Scientist: The target is an anti-sigma factor antagonist from Rhodococcus.

Target sequence: MRDQPASKGFEVDVSDLDGVAVVSVRGSLDLASAPRLSETAYPAAEVASNGLVFDLTGVQFMSSSGVTVLVRTIDLLPDGASAAIVASQPAVQRPITLSGLDRVITTVPDVASAIEFVSPATPNR

Starting minibinder: PIPPNSTSGRYARQLVVQAQHGDADTVDFIAQGLLSLKKDDPEQYRRAKDPVRTAIREYRKRNN

In silico complex, binder last:
Amino acid sequence: MRDQPASKGFEVDVSDLDGVAVVSVRGSLDLASAPRLSETAYPAAEVASNGLVFDLTGVQFMSSSGVTVLVRTIDLLPDGASAAIVASQPAVQRPITLSGLDRVITTVPDVASAIEFVSPATPNR
Amino acid sequence: PIPPNSTSGRYARQLVVQAQHGDADTVDFIAQGLLSLKKDDPEQYRRAKDPVRTAIREYRKRNN
Repeated sequence: MRDQPASKGFEVDVSDLDGVAVVSVRGSLDLASAPRLSETAYPAAEVASNGLVFDLTGVQFMSSSGVTVLVRTIDLLPDGASAAIVASQPAVQRPITLSGLDRVITTVPDVASAIEFVSPATPNR
Repeated sequence: PIPPNSTSGRYARQLVVQAQHGDADTVDFIAQGLLSLKKDDPEQYRRAKDPVRTAIREYRKRNN
């Protein structure tokens, strides 16, 4: 049942939504695809002065390699910028909970909530 | 070394906490996370490896 064509079905896109960098991920985020995520996400994070959102709603599976890339990406944010993770599926929520990542990085169920959280218009959370 | 306030530093510390208080599924996932950290952030791996391994060992003693 579990199909793992490593990086073949994996996609990463960066867009701007209300001044916030939104990194959208689709497919399986695992050891094979994690480098593909970092190639896109790291540069995006370095210039994301208004905040960064990981949209993981299209992710079907996430390993601990994926969690580590998320963490490292957020380390690259400019001072004062915030990040949030959008996760709505158990395949993503469970790794976040098991690793305790939700105690480190804000996790919300939808992109709109993530934008509200990271946006400079709401600096005090 | 990565500053203590870094996301990687906070994550590494959180791995120790999760291992100390987690169940069997948590412990398995944390062990994998430590290996991922070795690849992606060797400095944080070096700081976390012994506390994490100790926490896993203590979990196994409690849940024998």

All structures and outcomes here are computed predictions, not measurements.

Does Y11L, in the binder's first helix, leave the target bound more firmly than the starting design does?

Colleague: No, less firmly, according to the prediction. Binder Y11 rests against target V67, V71 and S99, whereas the leucine candidate cannot be placed reliably. Leucine is hydrophobic too, but may lack the reach and flat surface this patch needs.

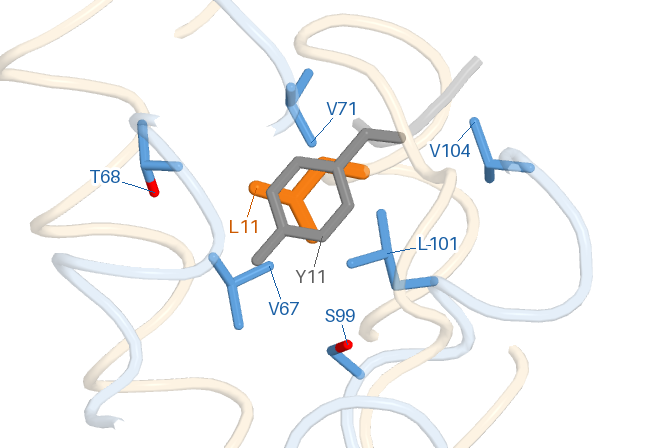
Y11L laid onto the earlier pose, with the old side chain gray, the new one orange, and target residues including V67, V71 and S99 blue. These views use one predicted model apiece and draw its polar contacts as dashes; the text goes by what most predictions agree on, which may be fewer bonds.

Scientist: If you tried Q18M, further along that helix, what would you anticipate?

Colleague: A decline in predicted binding. Binder Q18 hydrogen-bonds to the backbone of target T97 and L98 and touches S99 and G100. Methionine's side chain cannot donate hydrogen bonds, which may be why no dependable complex emerges.

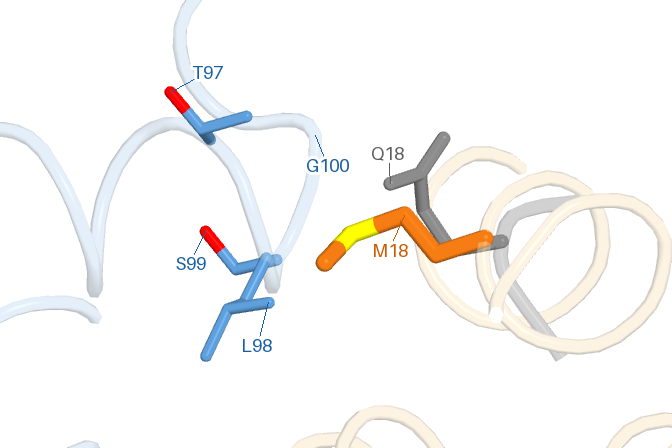
Q18M laid onto the earlier pose, beside target T97, L98, S99 and G100.

Scientist: Is F29T, in the second helix, a favorable change?

Colleague: No, it is predicted to be unfavorable. Binder F29 lies against target S64, P95, L98 and S99. With threonine the binder's placement is uncertain, and such a short, polar side chain probably cannot cover that surface.

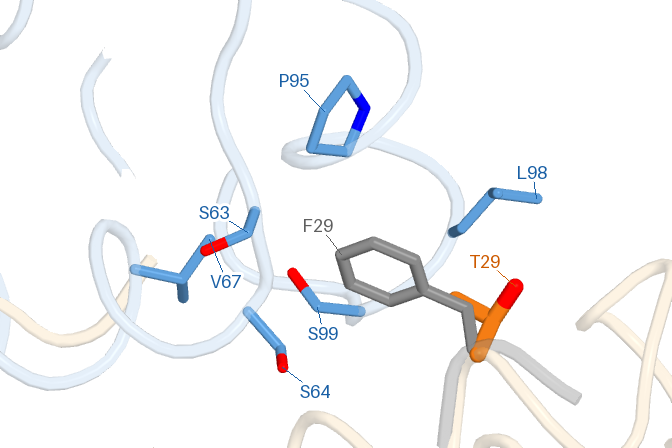
F29T on the earlier pose, with target residues including S64, P95, L98 and S99.

Scientist: How does S8Y, early in the first helix, affect recognition of the target?

Colleague: Predicted recognition suffers. Binder S8 hydrogen-bonds to target D75 through both backbone and side chain. Tyrosine carries its hydroxyl much farther out, perhaps too far for that pairing, though its modelled position is too doubtful to tell.

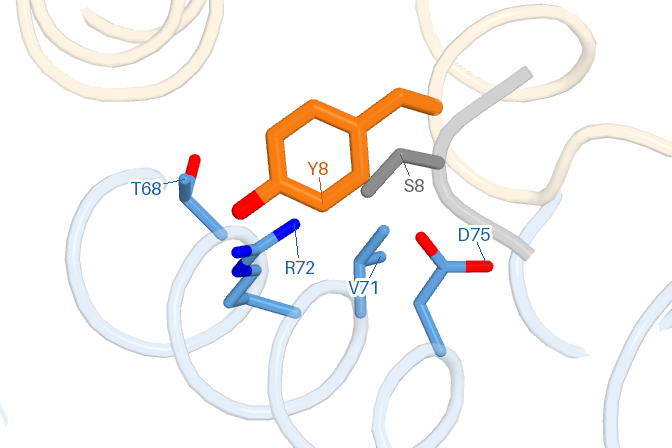
S8Y beside target T68, V71, R72 and D75.

Scientist: What's the binding verdict on F29E?

Colleague: Unfavorable: weaker predicted binding, with no trustworthy arrangement of the two proteins. The binder's ring covers target P95 and L98, and burying a charge against these nonpolar residues is likely to be costly.

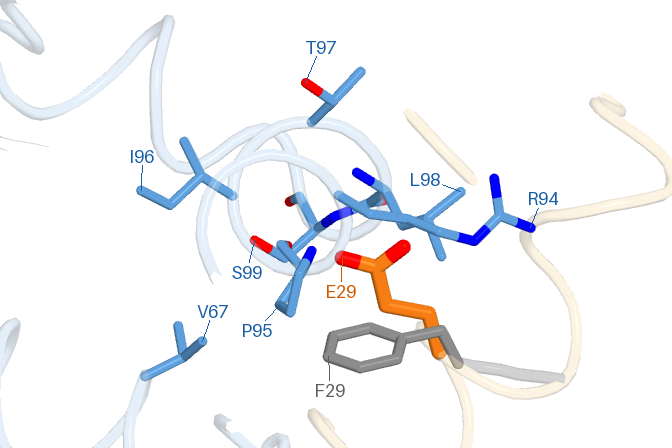
F29E on the earlier pose, near target V67 and the stretch from R94 to S99.

Scientist: Does F29H, which keeps a ring, hold the target more firmly than the best design so far?

Colleague: No, it is expected to hold less firmly. No reliable pose shows whether the contacts with target P95 and L98 survive. Histidine is smaller and more polar than phenylalanine, so aromatic character alone seems insufficient.

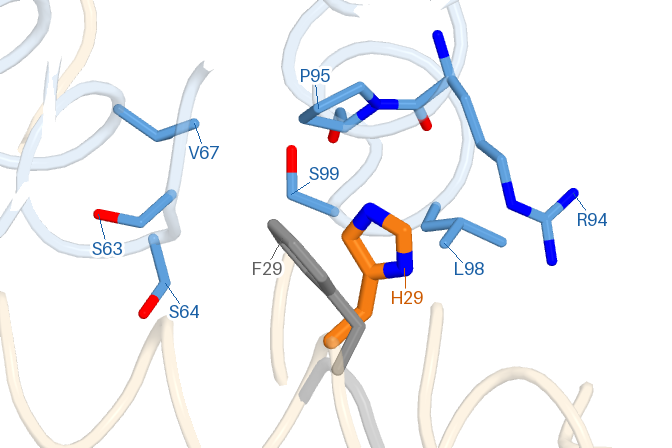
F29H on the earlier pose, with target residues including S64, P95, L98 and S99.

Scientist: What would you anticipate from S8D?

Colleague: A predicted decline. Aspartate replaces the hydroxyl that bonds to target D75 with a negative charge, which could repel it. The docking is uncertain, but both this and the tyrosine result suggest a need for a small hydrogen-bond donor.

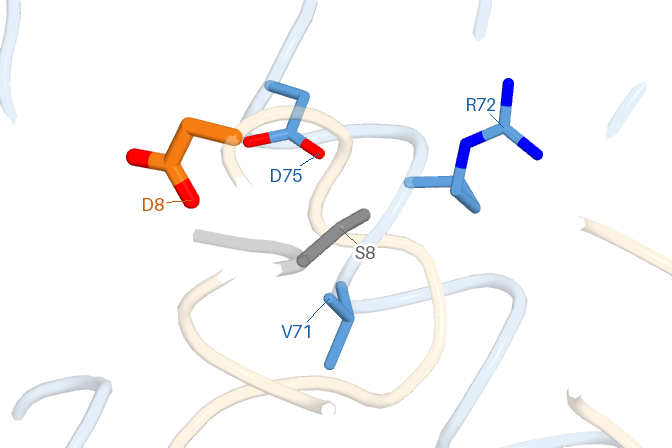
S8D laid onto the earlier pose, beside target V71, R72 and D75.

Scientist: Could you say whether Q18H is favorable?

Colleague: No, the computed effect is unfavorable, so the starting design remains the best design so far. Histidine can form hydrogen bonds, but yields no convincing complex. Glutamine's flexible amide may be better shaped to reach the backbone of target T97 and L98.

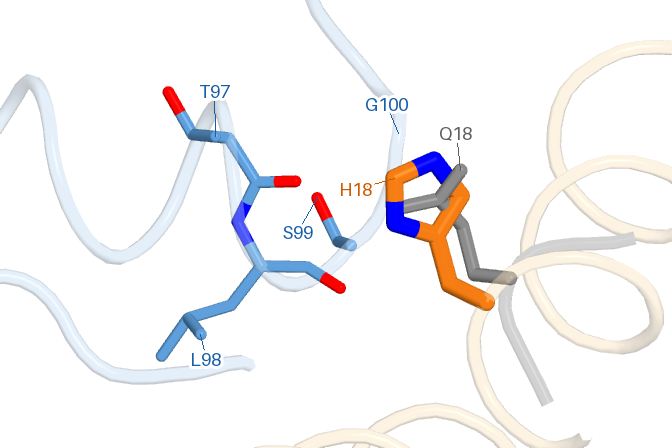
Q18H beside target T97, L98, S99 and G100.

Scientist: I wonder what G33V, in the second helix, does for recognition.

Colleague: Predicted recognition improves greatly. Binder G33 only grazes target S64, whereas valine sits against it. Elsewhere, binder Y11 gains a hydrogen bond to the backbone of target S99 and contacts with L101 and V104. Valine may fill a gap, and replacing flexible glycine may steady the helix, seating the whole binder better. G33V is carried forward.

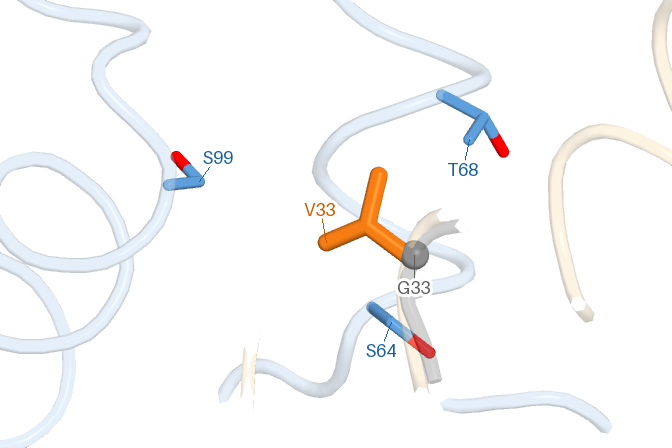
G33V with target S64, T68 and S99.

Scientist: What's the verdict on adding I30R, in the same helix?

Colleague: Unfavorable: much weaker predicted binding. Arginine keeps isoleucine's contact with target S99 and adds a hydrogen bond to the backbone of L98. However, binder Q18 loses its bonds to the backbone of target T97 and L98, along with its S99 contact. The long arginine seems to compete for that site, costing more than it adds.

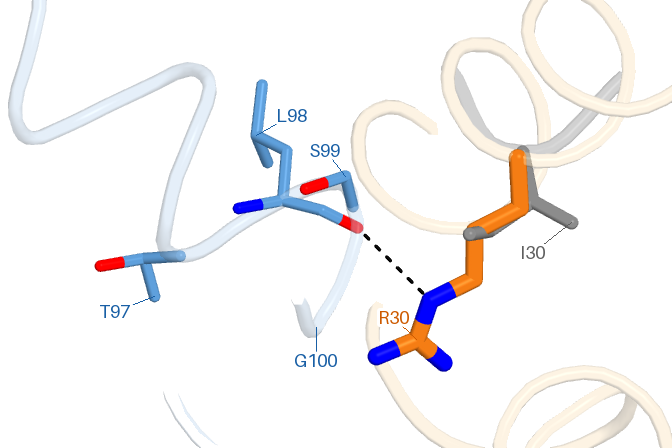
I30R beside target T97, L98, S99 and G100.

Scientist: Does R10H, in the first helix, leave the target more firmly bound?

Colleague: No, far less firmly in the prediction. Binder R10 lies against target V104 and hydrogen-bonds to its backbone. Histidine may be too short to do both, and the candidate finds no well-defined position on the target.

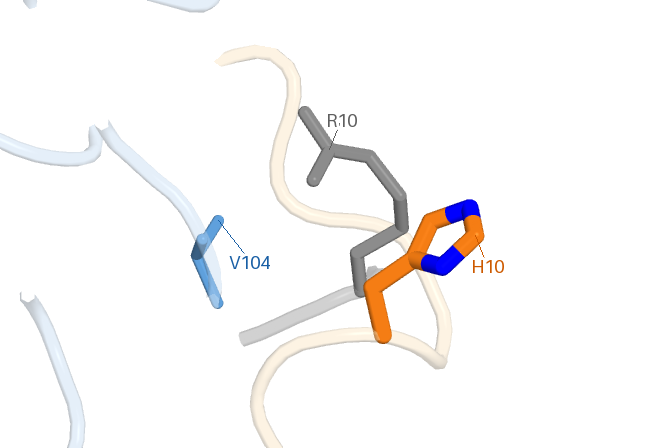
R10H laid onto the earlier pose, beside target V104.

Scientist: If you tried Y11F, what would you expect?

Colleague: An improvement in predicted binding. Phenylalanine still meets target V67, V71, S99 and L101, while giving up the V104 contact and the hydrogen bond to the S99 backbone. Binder L15 now reaches target S99 as well. The ring appears to be what matters, and removing the hydroxyl may allow a closer fit. The best design so far now carries Y11F and G33V.

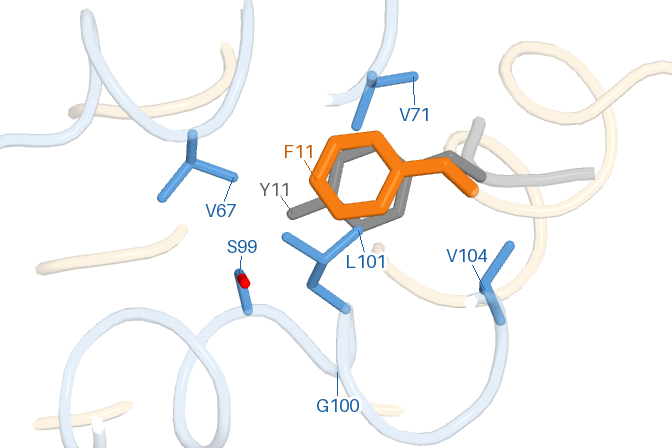
Y11F among target V67, V71, S99, G100, L101 and V104.

Scientist: Is Q44G, in the third helix, a favorable mutation?

Colleague: It is predicted to be neutral, and is not kept. Neither residue touches the target consistently. Around target D75, binder T7 gains a contact, S8 loses its side-chain hydrogen bond, and D41 no longer brings a like charge close. These changes may offset one another.

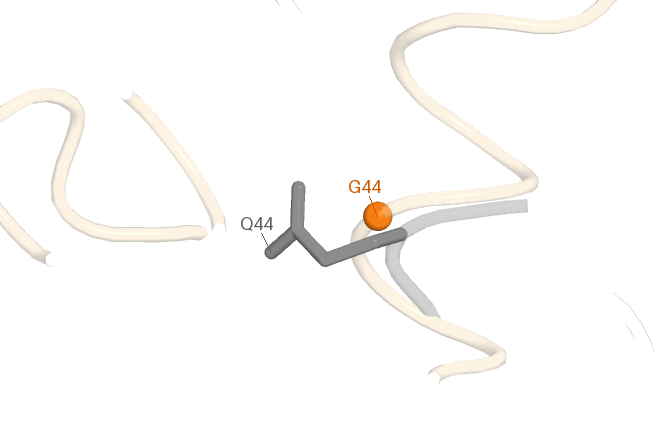
Q44G, with no target residue close enough to be drawn.

Scientist: How does F29L affect recognition?

Colleague: Modelled recognition suffers. In the best design so far, binder F29 spans target S63, S64 and V67 as well as P95, L98 and S99. Leucine retains only the latter group, and binder D41 stops packing against target R72. Leucine apparently has suitable chemistry but too little reach.

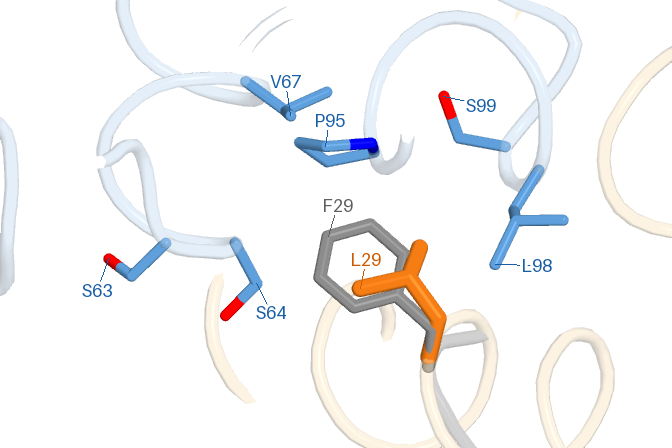
F29L with target S63, S64, V67, P95, L98 and S99.

Scientist: What's the binding verdict on R53E, in the third helix?

Colleague: Indifferent: no real change is predicted, so the binder keeps R53. Neither side chain makes lasting contact with the target, which probably explains why reversing the charge matters so little.

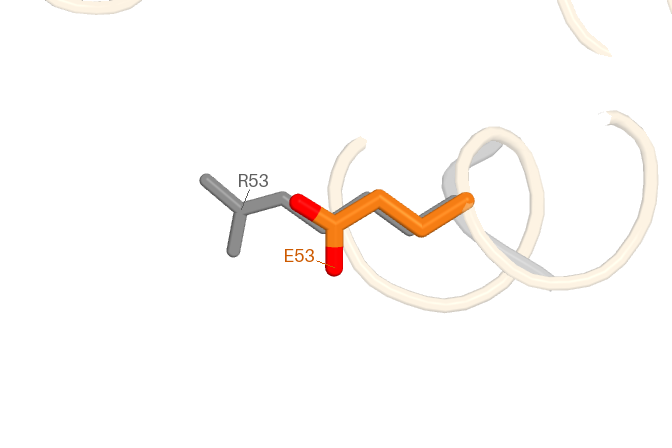
R53E, with no target residue near enough to show.

Scientist: Does F11D hold the target more firmly than the best design so far?

Colleague: No, the predicted hold is far weaker. The ring that covers target V67, V71, S99 and L101 is gone, and no credible pose remains. A short, charged aspartate seems poorly suited to this largely hydrophobic patch.

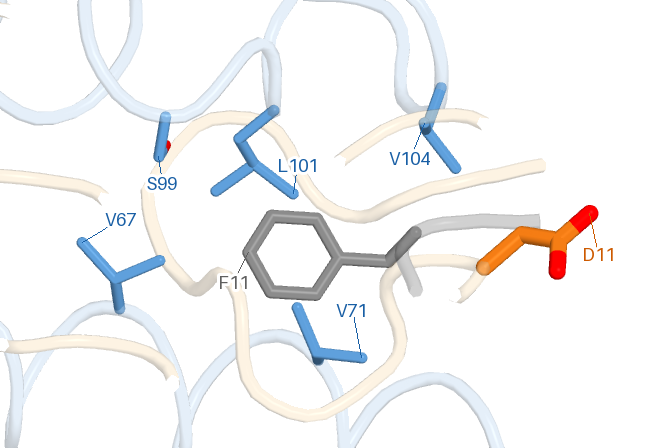
F11D on the earlier pose, among target V67, V71, S99, L101 and V104.

Scientist: What outcome would you anticipate for F29Y?

Colleague: A large decline in predicted binding. The binder shifts, with tyrosine touching target S64, V67 and S99 but losing S63, P95 and L98. Binder D41 also loses its packing against target R72. The site may have no room for the added hydroxyl, or no partner to satisfy it.

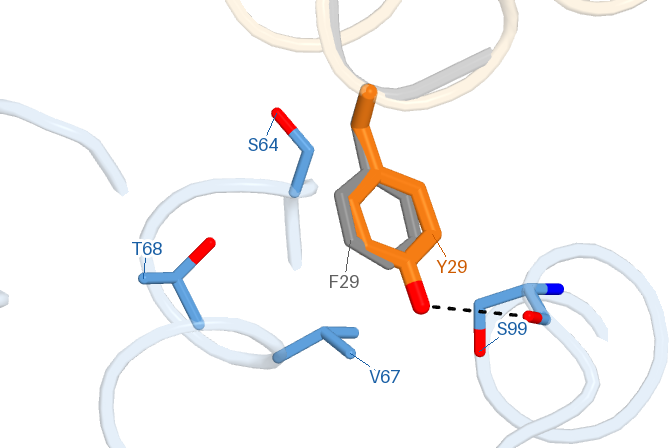
F29Y with the old binder laid onto the new pose, beside target S64, V67, T68 and S99.

Scientist: Which design is best overall?

Colleague: The one carrying Y11F and G33V, which is predicted to bind far better than the start and has a confidently modelled interface.

Final sequence: PIPPNSTSGRFARQLVVQAQHGDADTVDFIAQVLLSLKKDDPEQYRRAKDPVRTAIREYRKRNN

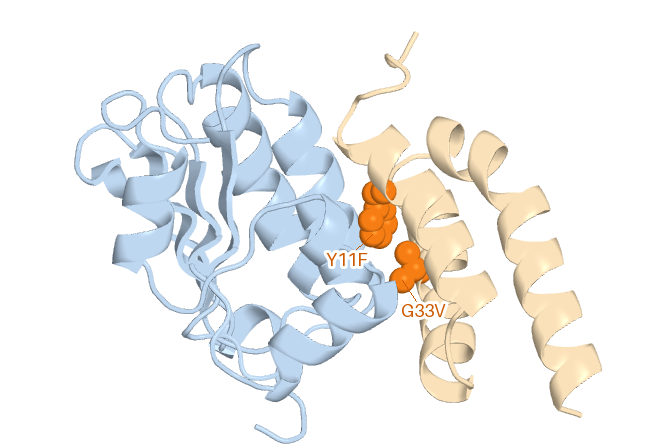
The whole final complex, with the target pale blue, the binder pale orange, and the side chains from Y11F and G33V as orange spheres.

Scientist: So what does this target want from a binder?

Colleague: The predictions favor an interface built on the binder's first two helices, with a phenylalanine on each. Binder F11 covers the patch around target V67, V71 and L101, while F29 bridges from target S63, S64 and V67 to P95, L98 and S99. At binder position 33, valine against target S64 is strongly preferred to glycine.

Around that core, they favor polar side chains of the right reach: serine at 8 for target D75, arginine at 10 for the V104 backbone, and glutamine at 18 for the T97 and L98 backbone. Salt bridges from binder D25 to target R94 and binder D41 to target R72 also appear, as do hydrogen bonds from binder S36 and D40, though no candidate changes those positions.

The predictions argue against leucine or aspartate at 11, anything smaller or more polar than phenylalanine at 29, and arginine at 30, where a new hydrogen bond comes at the expense of those made by Q18. The mutations at 44 and 53, away from the target, offer no predicted gain.